# Side-chain swaps in a minibinder for a SnoaL-like protein

The target is a bacterial SnoaL-like domain-containing protein.

Target sequence: MPAEKLLQDFCRAVEQRDGKSFAALFTEDGVYHDVFYGAFAGREKIAQMIDDWFYRTATDFRWVMHDPVSDGKTLYARYTFSYTSTLPEAKGARAIFEGVSIMALSDGLIAEYHEVANTAPAFVDLNFAPERIAKIVAKQGAALKARPEMRRHLGR

Starting binder: SMTIFDIEKLGSKFFKELEKANLTSIKVLKEKQEDFKKKALKEYKKKNPNATAQDIKDAKQILDFRLESINDVMVKKIKAQ

Computed backbone of the complex, before any changes:
Amino acid sequence: MPAEKLLQDFCRAVEQRDGKSFAALFTEDGVYHDVFYGAFAGREKIAQMIDDWFYRTATDFRWVMHDPVSDGKTLYARYTFSYTSTLPEAKGARAIFEGVSIMALSDGLIAEYHEVANTAPAFVDLNFAPERIAKIVAKQGAALKARPEMRRHLGR
Amino acid sequence: SMTIFDIEKLGSKFFKELEKANLTSIKVLKEKQEDFKKKALKEYKKKNPNATAQDIKDAKQILDFRLESINDVMVKKIKAQ
Repeated sequence: MPAEKLLQDFCRAVEQRDGKSFAALFTEDGVYHDVFYGAFAGREKIAQMIDDWFYRTATDFRWVMHDPVSDGKTLYARYTFSYTSTLPEAKGARAIFEGVSIMALSDGLIAEYHEVANTAPAFVDLNFAPERIAKIVAKQGAALKARPEMRRHLGR
Repeated sequence: SMTIFDIEKLGSKFFKELEKANLTSIKVLKEKQEDFKKKALKEYKKKNPNATAQDIKDAKQILDFRLESINDVMVKKIKAQ
């Protein structure tokens, strides 16, 4: 599948709450690593992530991919992302942030999805308590430091 | 069966009850949140007898997210009094 069409279908499926179409973009045992919720393995869980996890506290998702680069095995794309929160503290505010989608491809399907995203500005706009934001950021830092690739940074 | 939408609906109902109660004590708020979490998990397990360990972990995570949201609002309200 051409990278442009894959990314268009990816974004449309999220915006339409179409977990089945979204999961079909992945290999049968593909894994989506979400910046907020962690890993969703297999098409059933990936569909549930869209239909249930994303939409339980948010509506009106907008996902735009920019400047995709692919060698057929890996696809990188910058993205901009927003949604309207239904959390009580958000008072109807939109979460707005940017990131980079990083996809490992197998036969034109996504085998692994990772992302790096600057999410803390959105938490401020959603009126999260400062202590809650610090806790979320600390957890993200701990998860990063746990990766084997971080050995050089940690003296290991 | 009971879905994560049903859990969110219970959370929303609980939040409305807290707003009406005009709580002034963070200790009482925490006690009510702990009671709610226990009852919600008990109902989830009862209505999902085939739930895996991961399903139960996911339900706990969703409840914790909602309770953190409720805590943000209610603690700020109590401290403003």

Every structure and outcome here is a computer prediction, with nothing measured in a lab.

## Phe15→Val and Asp72→Glu

Do these binder swaps send predicted binding up, down or nowhere, relative to the starting baseline?

Far down. The binder's Phe15, in helix 1, originally packs against target Pro88. Its Asp72, in helix 3, forms a salt bridge with target Arg132 and hydrogen-bonds to the backbone of target Ala129. The variant cannot be placed reliably, so either the lost ring or the longer acid could be responsible.

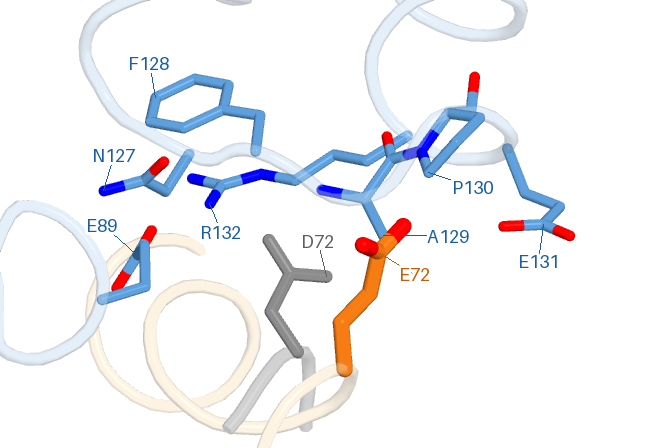
Asp72→Glu overlaid on the baseline's pose near target Ala129 and Arg132, with the old side chain gray, the new one orange and target residues blue. Here and below, any dashes link polar atoms that lie close in one sampled model; only those that persist from model to model count as bonds in the text.

## Glu68→Asn and Val73→Ala

What is the expected effect of these swaps?

Diminished binding. In helix 3, neutral Asn68 still touches target Arg132 but lacks glutamate's salt bridge to target Lys135. Ala73 keeps valine's contact with target Glu89 and loses target Pro88. The missing charge and reduced packing may both contribute.

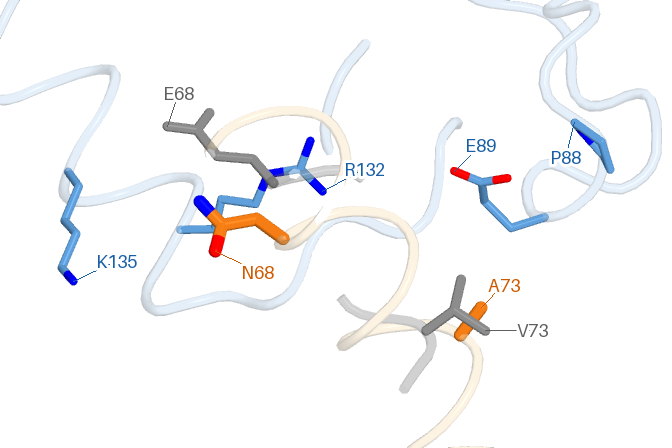
Glu68→Asn and Val73→Ala beside target Pro88, Glu89, Arg132 and Lys135.

## Ser12→Asp and Glu68→Asp

Is this variant predicted to bind more tightly or more loosely than the baseline?

More tightly, and it becomes the baseline. Asp68 preserves both the packing on target Arg132 and the salt bridge to target Lys135, so a shorter acid appears to suit this basic patch. Position 12, in helix 1, has no consistent target contact before or after. The contacts leave the gain unexplained.

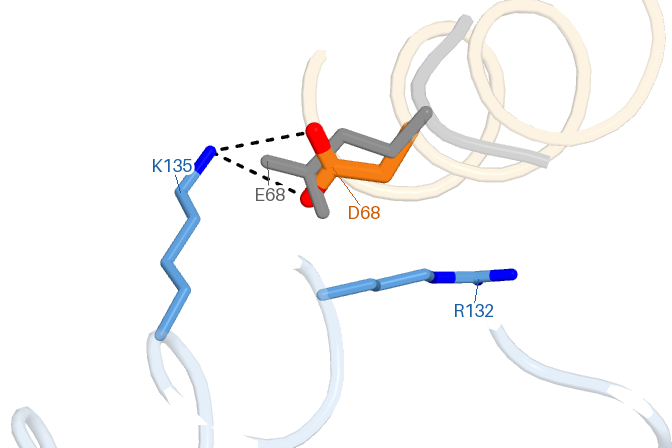
Glu68→Asp with target Arg132 and Lys135.

## Asp58→Phe and Asp72→Trp

How do these swaps affect computed binding strength?

It falls sharply, and the binder has no dependable placement. In the baseline's helix 3, Asp58 pairs with target Lys45 and touches target Trp53, while Asp72 engages target Ala129 and Arg132. Bulky, uncharged rings cannot reproduce either salt bridge, which may explain the loss.

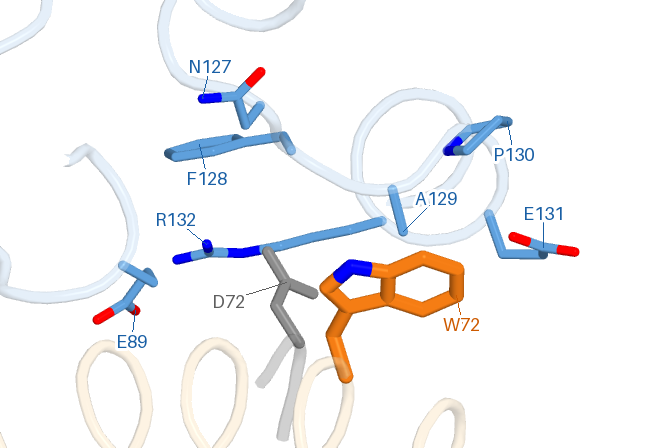
Asp72→Trp near target Glu89, Ala129 and Arg132.

## Ile62→Tyr and Ser69→Lys

Is this variant predicted to strengthen or weaken binding?

To weaken it greatly. On helix 3 of the baseline, Ile62 rests against target Trp53 and Arg56, and Ser69 hydrogen-bonds to target Glu89. Lysine could in principle pair with that glutamate, but no convincing complex emerges. One or both larger side chains may fit poorly.

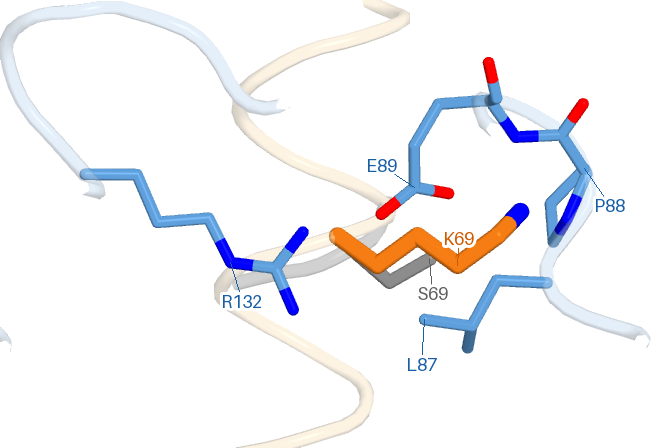
Ser69→Lys overlaid on the baseline's pose near target Leu87 and Glu89.

## Ser69→Ile and Val73→Ala

Does modelled binding go up, go down or stay flat?

It stays about flat, and the baseline is kept. Ile69 gives up serine's hydrogen bond to target Glu89 and instead packs against target Leu87 and Glu89. Ala73 only grazes that glutamate, where valine packs on it. New packing may offset what is lost.

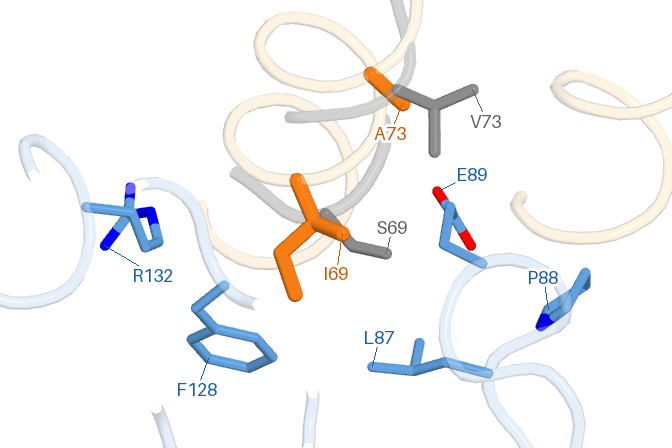
Ser69→Ile and Val73→Ala beside target Leu87, Pro88 and Glu89.

## Lys37→Tyr and Asp55→Glu

In brief, what should these swaps do to binding?

They are expected to enhance it, and both carry forward. Binder position 37, in helix 2, stays clear of the target. In helix 3, Glu55 merely brushes target Lys45, with which aspartate forms a salt bridge. Binder Gln61 gains a hydrogen bond to target Lys139, but other contacts disappear, leaving no clear explanation.

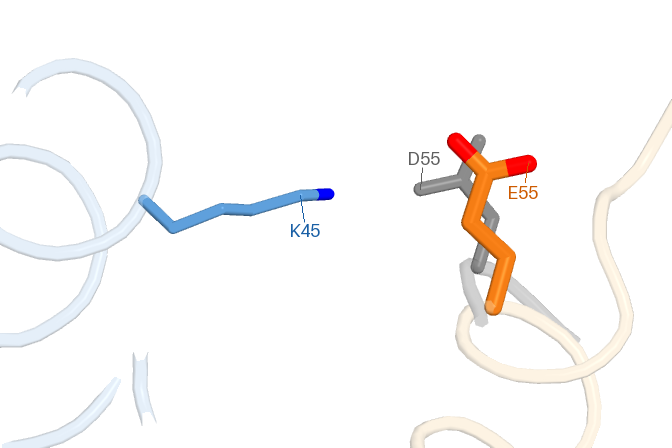
Asp55→Glu with target Lys45.

## Ile4→Leu, Phe65→Tyr, Asp68→Leu and Asp72→Gly

Does the prediction show a tighter or looser hold than the baseline's?

Much looser. In helix 1, Leu4 retains isoleucine's contact with target Trp53. In helix 3, the ring at 65 shifts from target Leu87 to Ile136. Leu68 loses the salt bridge to target Lys135, and Gly72 loses both the bridge to target Arg132 and the hydrogen bond to target Ala129. Removing both acids from this basic patch is a plausible cause.

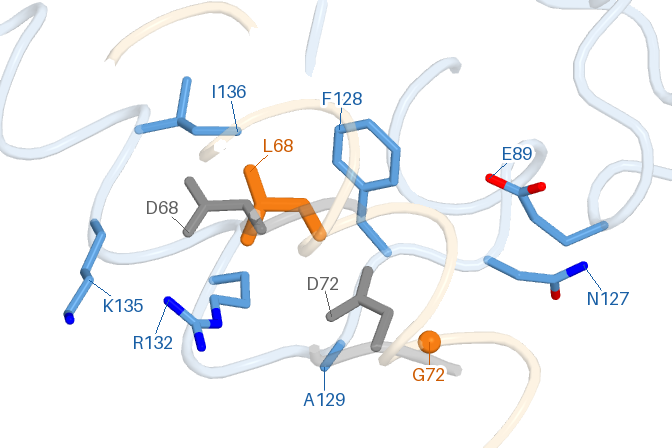
Asp72→Gly and Asp68→Leu near target Ala129, Arg132, Lys135 and Ile136.

## Phe15→His, Asp68→Ser, Ser69→Ile and Lys76→Asp

What is the impact on predicted binding strength?

It decreases steeply, with no trustworthy pose. In the baseline, Phe15 grazes target Pro88, Asp68 pairs with target Lys135 and Ser69 hydrogen-bonds to target Glu89. Lys76, in helix 3, donates a hydrogen bond to the backbone of target Asn127, which aspartate cannot do. Ile69 is tolerated in an earlier variant, so the other swaps seem likelier causes.

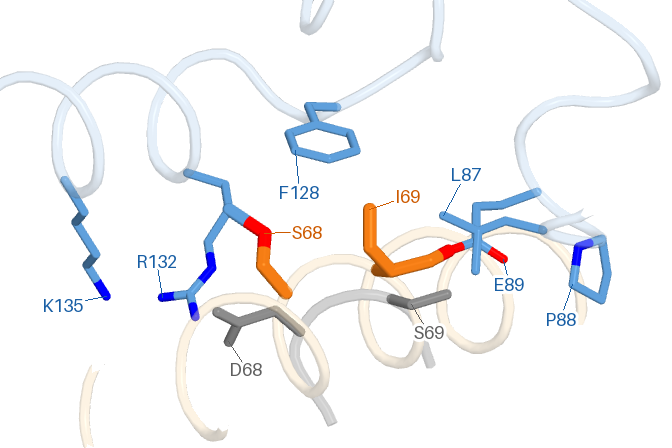
Ser69→Ile and Asp68→Ser beside target Glu89, Arg132 and Lys135.

## Gln54→Glu and Phe65→Trp

Are these swaps predicted to strengthen binding or weaken it?

To strengthen it, giving a new baseline. Phe65 touches target Leu87, whereas Trp65 packs against target Tyr37 and Trp53. Glu54, also in helix 3, lightly touches target Lys45, where glutamine has no lasting contact. The broad indole ring probably suits the target's aromatic pair, though its share of the gain is not isolated.

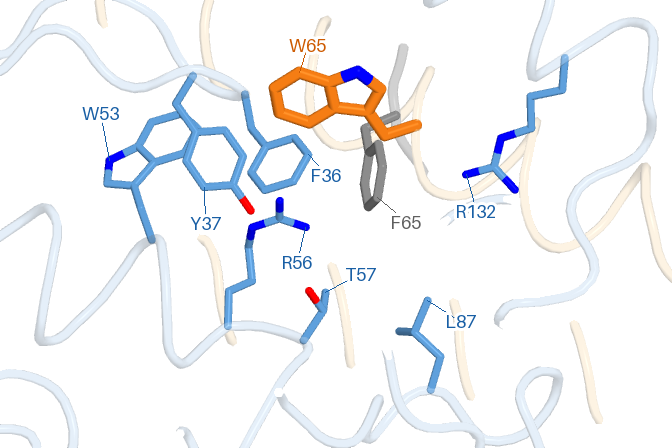
Phe65→Trp among target Tyr37, Trp53 and Leu87.

## Phe15→Tyr, Glu54→Gln, Trp65→Phe and Asn71→Ser

Up, down or flat: where does computed binding go?

Far down. Phe65 keeps target Tyr37 but loses target Trp53, and Gln54 drops the light contact with target Lys45. Tyr15 packs on target Pro88 and Glu89 as phenylalanine does, while position 71 in helix 3 remains off the interface. The smaller ring at 65 is the clearest suspect.

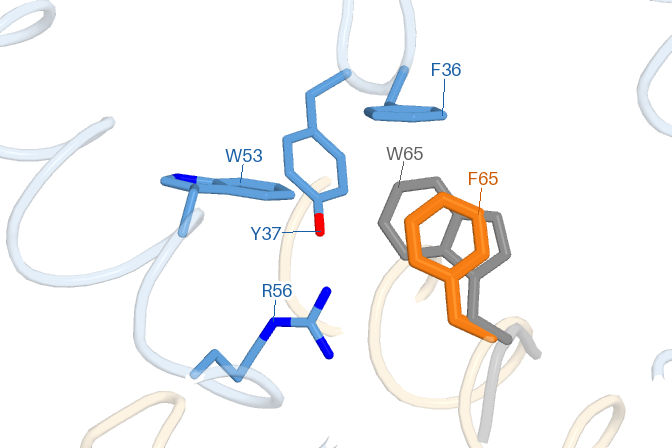
Trp65→Phe beside target Tyr37 and Trp53.

## Phe15→Gln, Lys16→Leu, Asp58→Tyr and Ser69→Met

What effect on binding is expected here?

A large reduction, with the binder's position left uncertain. In the baseline, Phe15 covers target Pro88 and Glu89, and its neighbor Lys16 skims that proline. Asp58 touches target Trp53, and Ser69 hydrogen-bonds to target Glu89. Losing the ring at 15 or adding bulk at 58 or 69 could each disturb the fit.

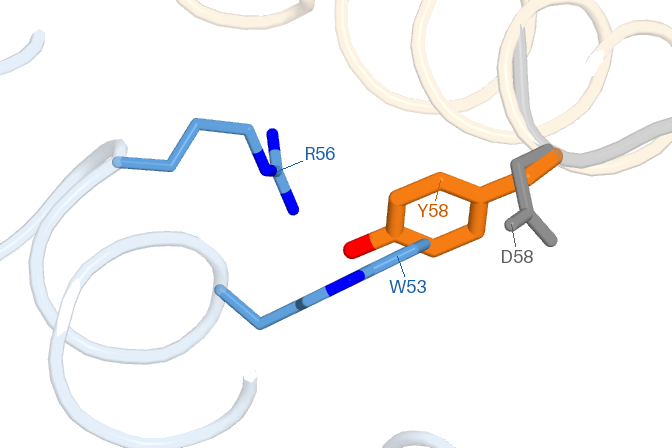
Asp58→Tyr overlaid on the baseline's pose near target Trp53 and Arg56.

## Phe5→His and Glu8→Tyr

Is this variant modelled to bind more or less tightly than the baseline?

Far less tightly. In helix 1, His5 keeps phenylalanine's contact with target Arg56 but loses target Asp52. Tyr8 hydrogen-bonds to that arginine and reaches target Leu87, yet forfeits glutamate's salt bridge to the arginine. Binder Trp65 also loses target Trp53. The new contacts apparently cannot replace the charge pair and lost packing.

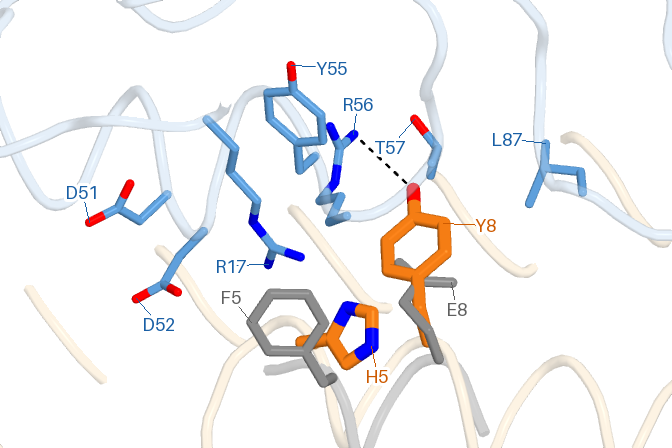
Glu8→Tyr and Phe5→His near target Asp52, Arg56, Thr57 and Leu87.

## Gln61→Arg and Trp65→Phe

What happens to predicted binding strength?

It decreases. In helix 3, Gln61 only brushes target Lys139, while Arg61 packs on target Tyr37 and hydrogen-bonds to its backbone. Phe65 touches target Tyr37 and Arg56 but again misses target Trp53, adding to the evidence that this site favors tryptophan.

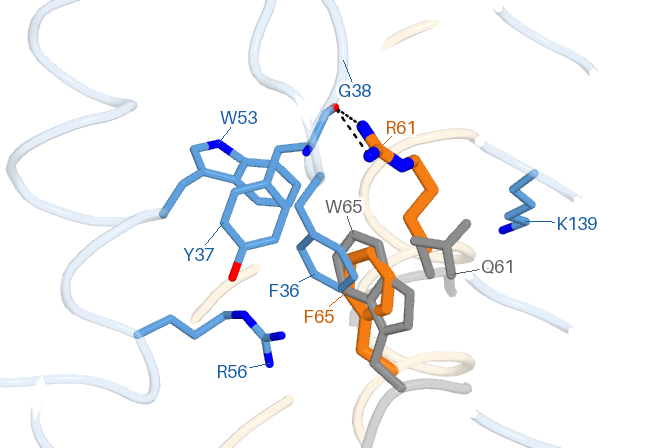
Trp65→Phe and Gln61→Arg with target Tyr37, Trp53 and Arg56.

## Asp58→Asn and Gln61→Leu

Does the prediction point to stronger or weaker binding?

Weaker. Asn58 touches target Trp53 as aspartate does, and Leu61 trades a faint contact with target Lys139 for one with that tryptophan. Although unchanged, binder Trp65 leaves target Tyr37 and Trp53 for Arg132 and Ile136. The loss may therefore be indirect, arising from this displaced ring.

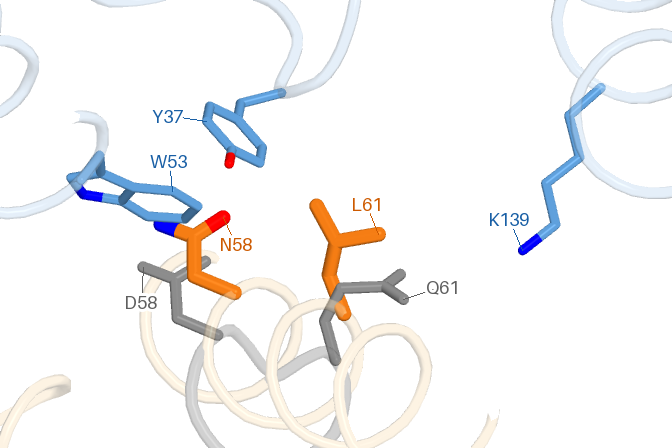
Asp58→Asn and Gln61→Leu near target Tyr37, Trp53 and Lys139.

## Phe15→Thr, Asp58→Phe, Trp65→Tyr and Ser69→Trp

Does predicted binding rise, fall or hold level?

It falls a long way, and no reliable pose is found. The swaps alter the baseline's contacts from Phe15 and Ser69 to the target's Pro88–Glu89 stretch, and from Asp58 and Trp65 to target Trp53. Shrinking large side chains while enlarging small ones probably spoils the fit, but no single swap can be blamed.

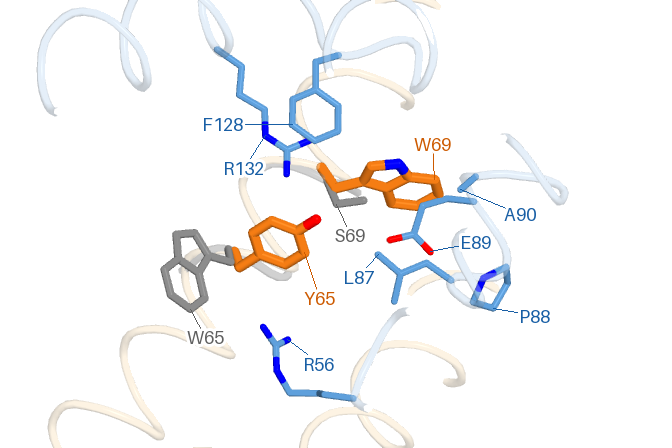
Trp65→Tyr and Ser69→Trp overlaid on the baseline's pose near target Arg56, Leu87 and Glu89.

## Thr3→Asn, Ile4→Leu, Phe14→Leu and Phe15→Tyr

What are these swaps expected to do to binding?

Enhance it, so this variant becomes the baseline. Leu4 packs on target Trp53 and Arg56, where isoleucine touches target Asp52 and Arg56. Tyr15 preserves the contacts with target Pro88 and Glu89, and binder Glu19 gains a salt bridge to target Lys91. Loop position 3 and helix 1 position 14 make no regular target contact.

The added packing and charge pair may help. Leu4 and Tyr15 also appear in earlier variants that fare badly, so their value cannot be judged apart from the accompanying swaps.

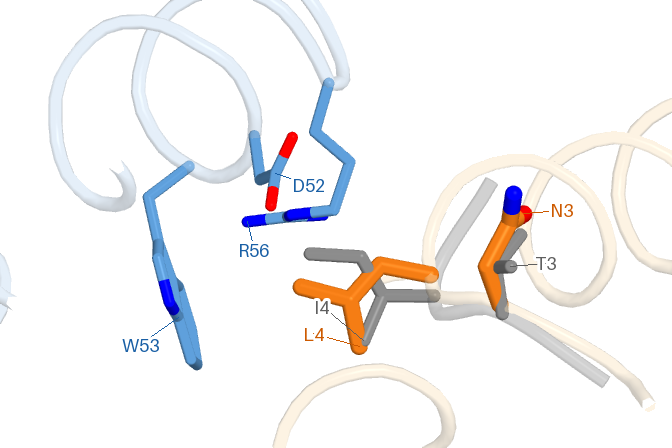
Ile4→Leu and Thr3→Asn near target Asp52, Trp53 and Arg56.

## Leu4→Asn, Glu54→Val, Arg66→Met and Asp68→Asn

Is binding predicted to be tighter or looser than the baseline's?

Much looser, with no credible placement. In the baseline, Leu4 packs on target Trp53 and Arg56, Asp68 touches target Arg132, and Glu54 has no consistent partner. Arg66, in helix 3, rests on target Leu87 and forms a salt bridge with target Glu89. Losing these charges or the hydrophobic contact at 4 could account for the result.

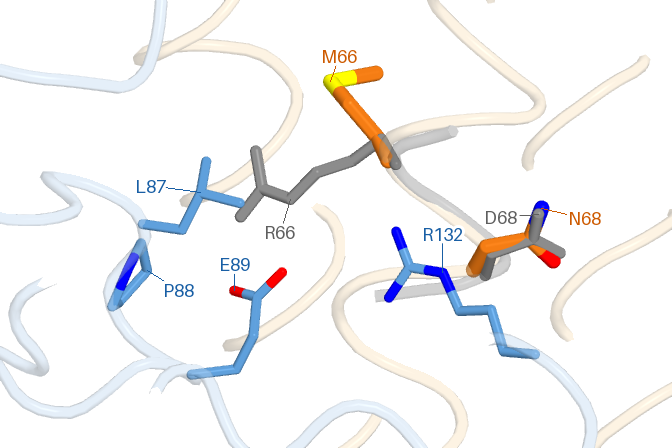
Asp68→Asn and Arg66→Met overlaid on the baseline's pose near target Leu87, Glu89 and Arg132.

## The final design

The best design is the baseline that adds Asn3, Leu4, Leu14 and Tyr15 to the retained Asp12, Tyr37, Glu54, Glu55, Trp65 and Asp68. Its interface is modelled with confidence, and its predicted binding is far better than the starting binder's.

Final binder: SMNLFDIEKLGDKLYKELEKANLTSIKVLKEKQEDFYKKALKEYKKKNPNATAEEIKDAKQILDWRLDSINDVMVKKIKAQ

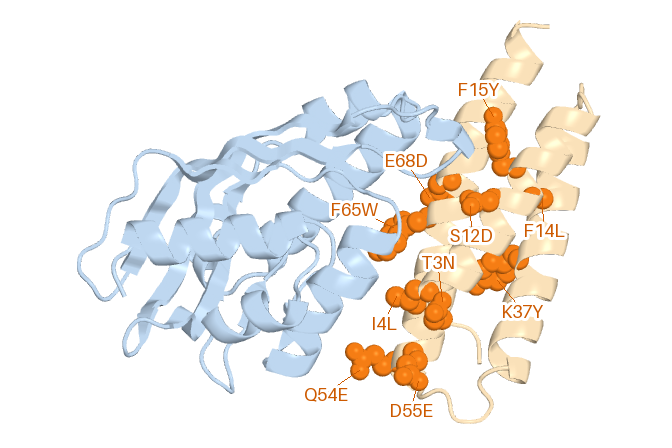
The whole final complex, with the target pale blue, the binder pale orange and side chains that differ from the start as orange spheres.

## What this target wants

Helices 1 and 3 of the binder carry the interface. No swap is tested alone, so these preferences are inferences.

Around target Tyr37, Trp53 and Arg56, the predictions favor hydrophobic packing from binder Leu4, Phe5, Ile62 and especially Trp65. They also favor small Asp58 against the target's tryptophan and Glu8 paired with its arginine.

Along the target's Leu87–Lys91 stretch, they favor phenylalanine or tyrosine at binder position 15, with Glu19 and Arg66 supplying complementary charges. Binder Ser69 and Val73 meet target Glu89, though isoleucine and alanine are tolerated there together. Near target Ala129 and Arg132, aspartate is preferred at binder positions 68 and 72.

The predictions argue against neutralizing binder position 8 or 68, replacing Asp72, shrinking Trp65, putting valine or a polar residue other than tyrosine at 15, or adding aromatic bulk at 58 or 69.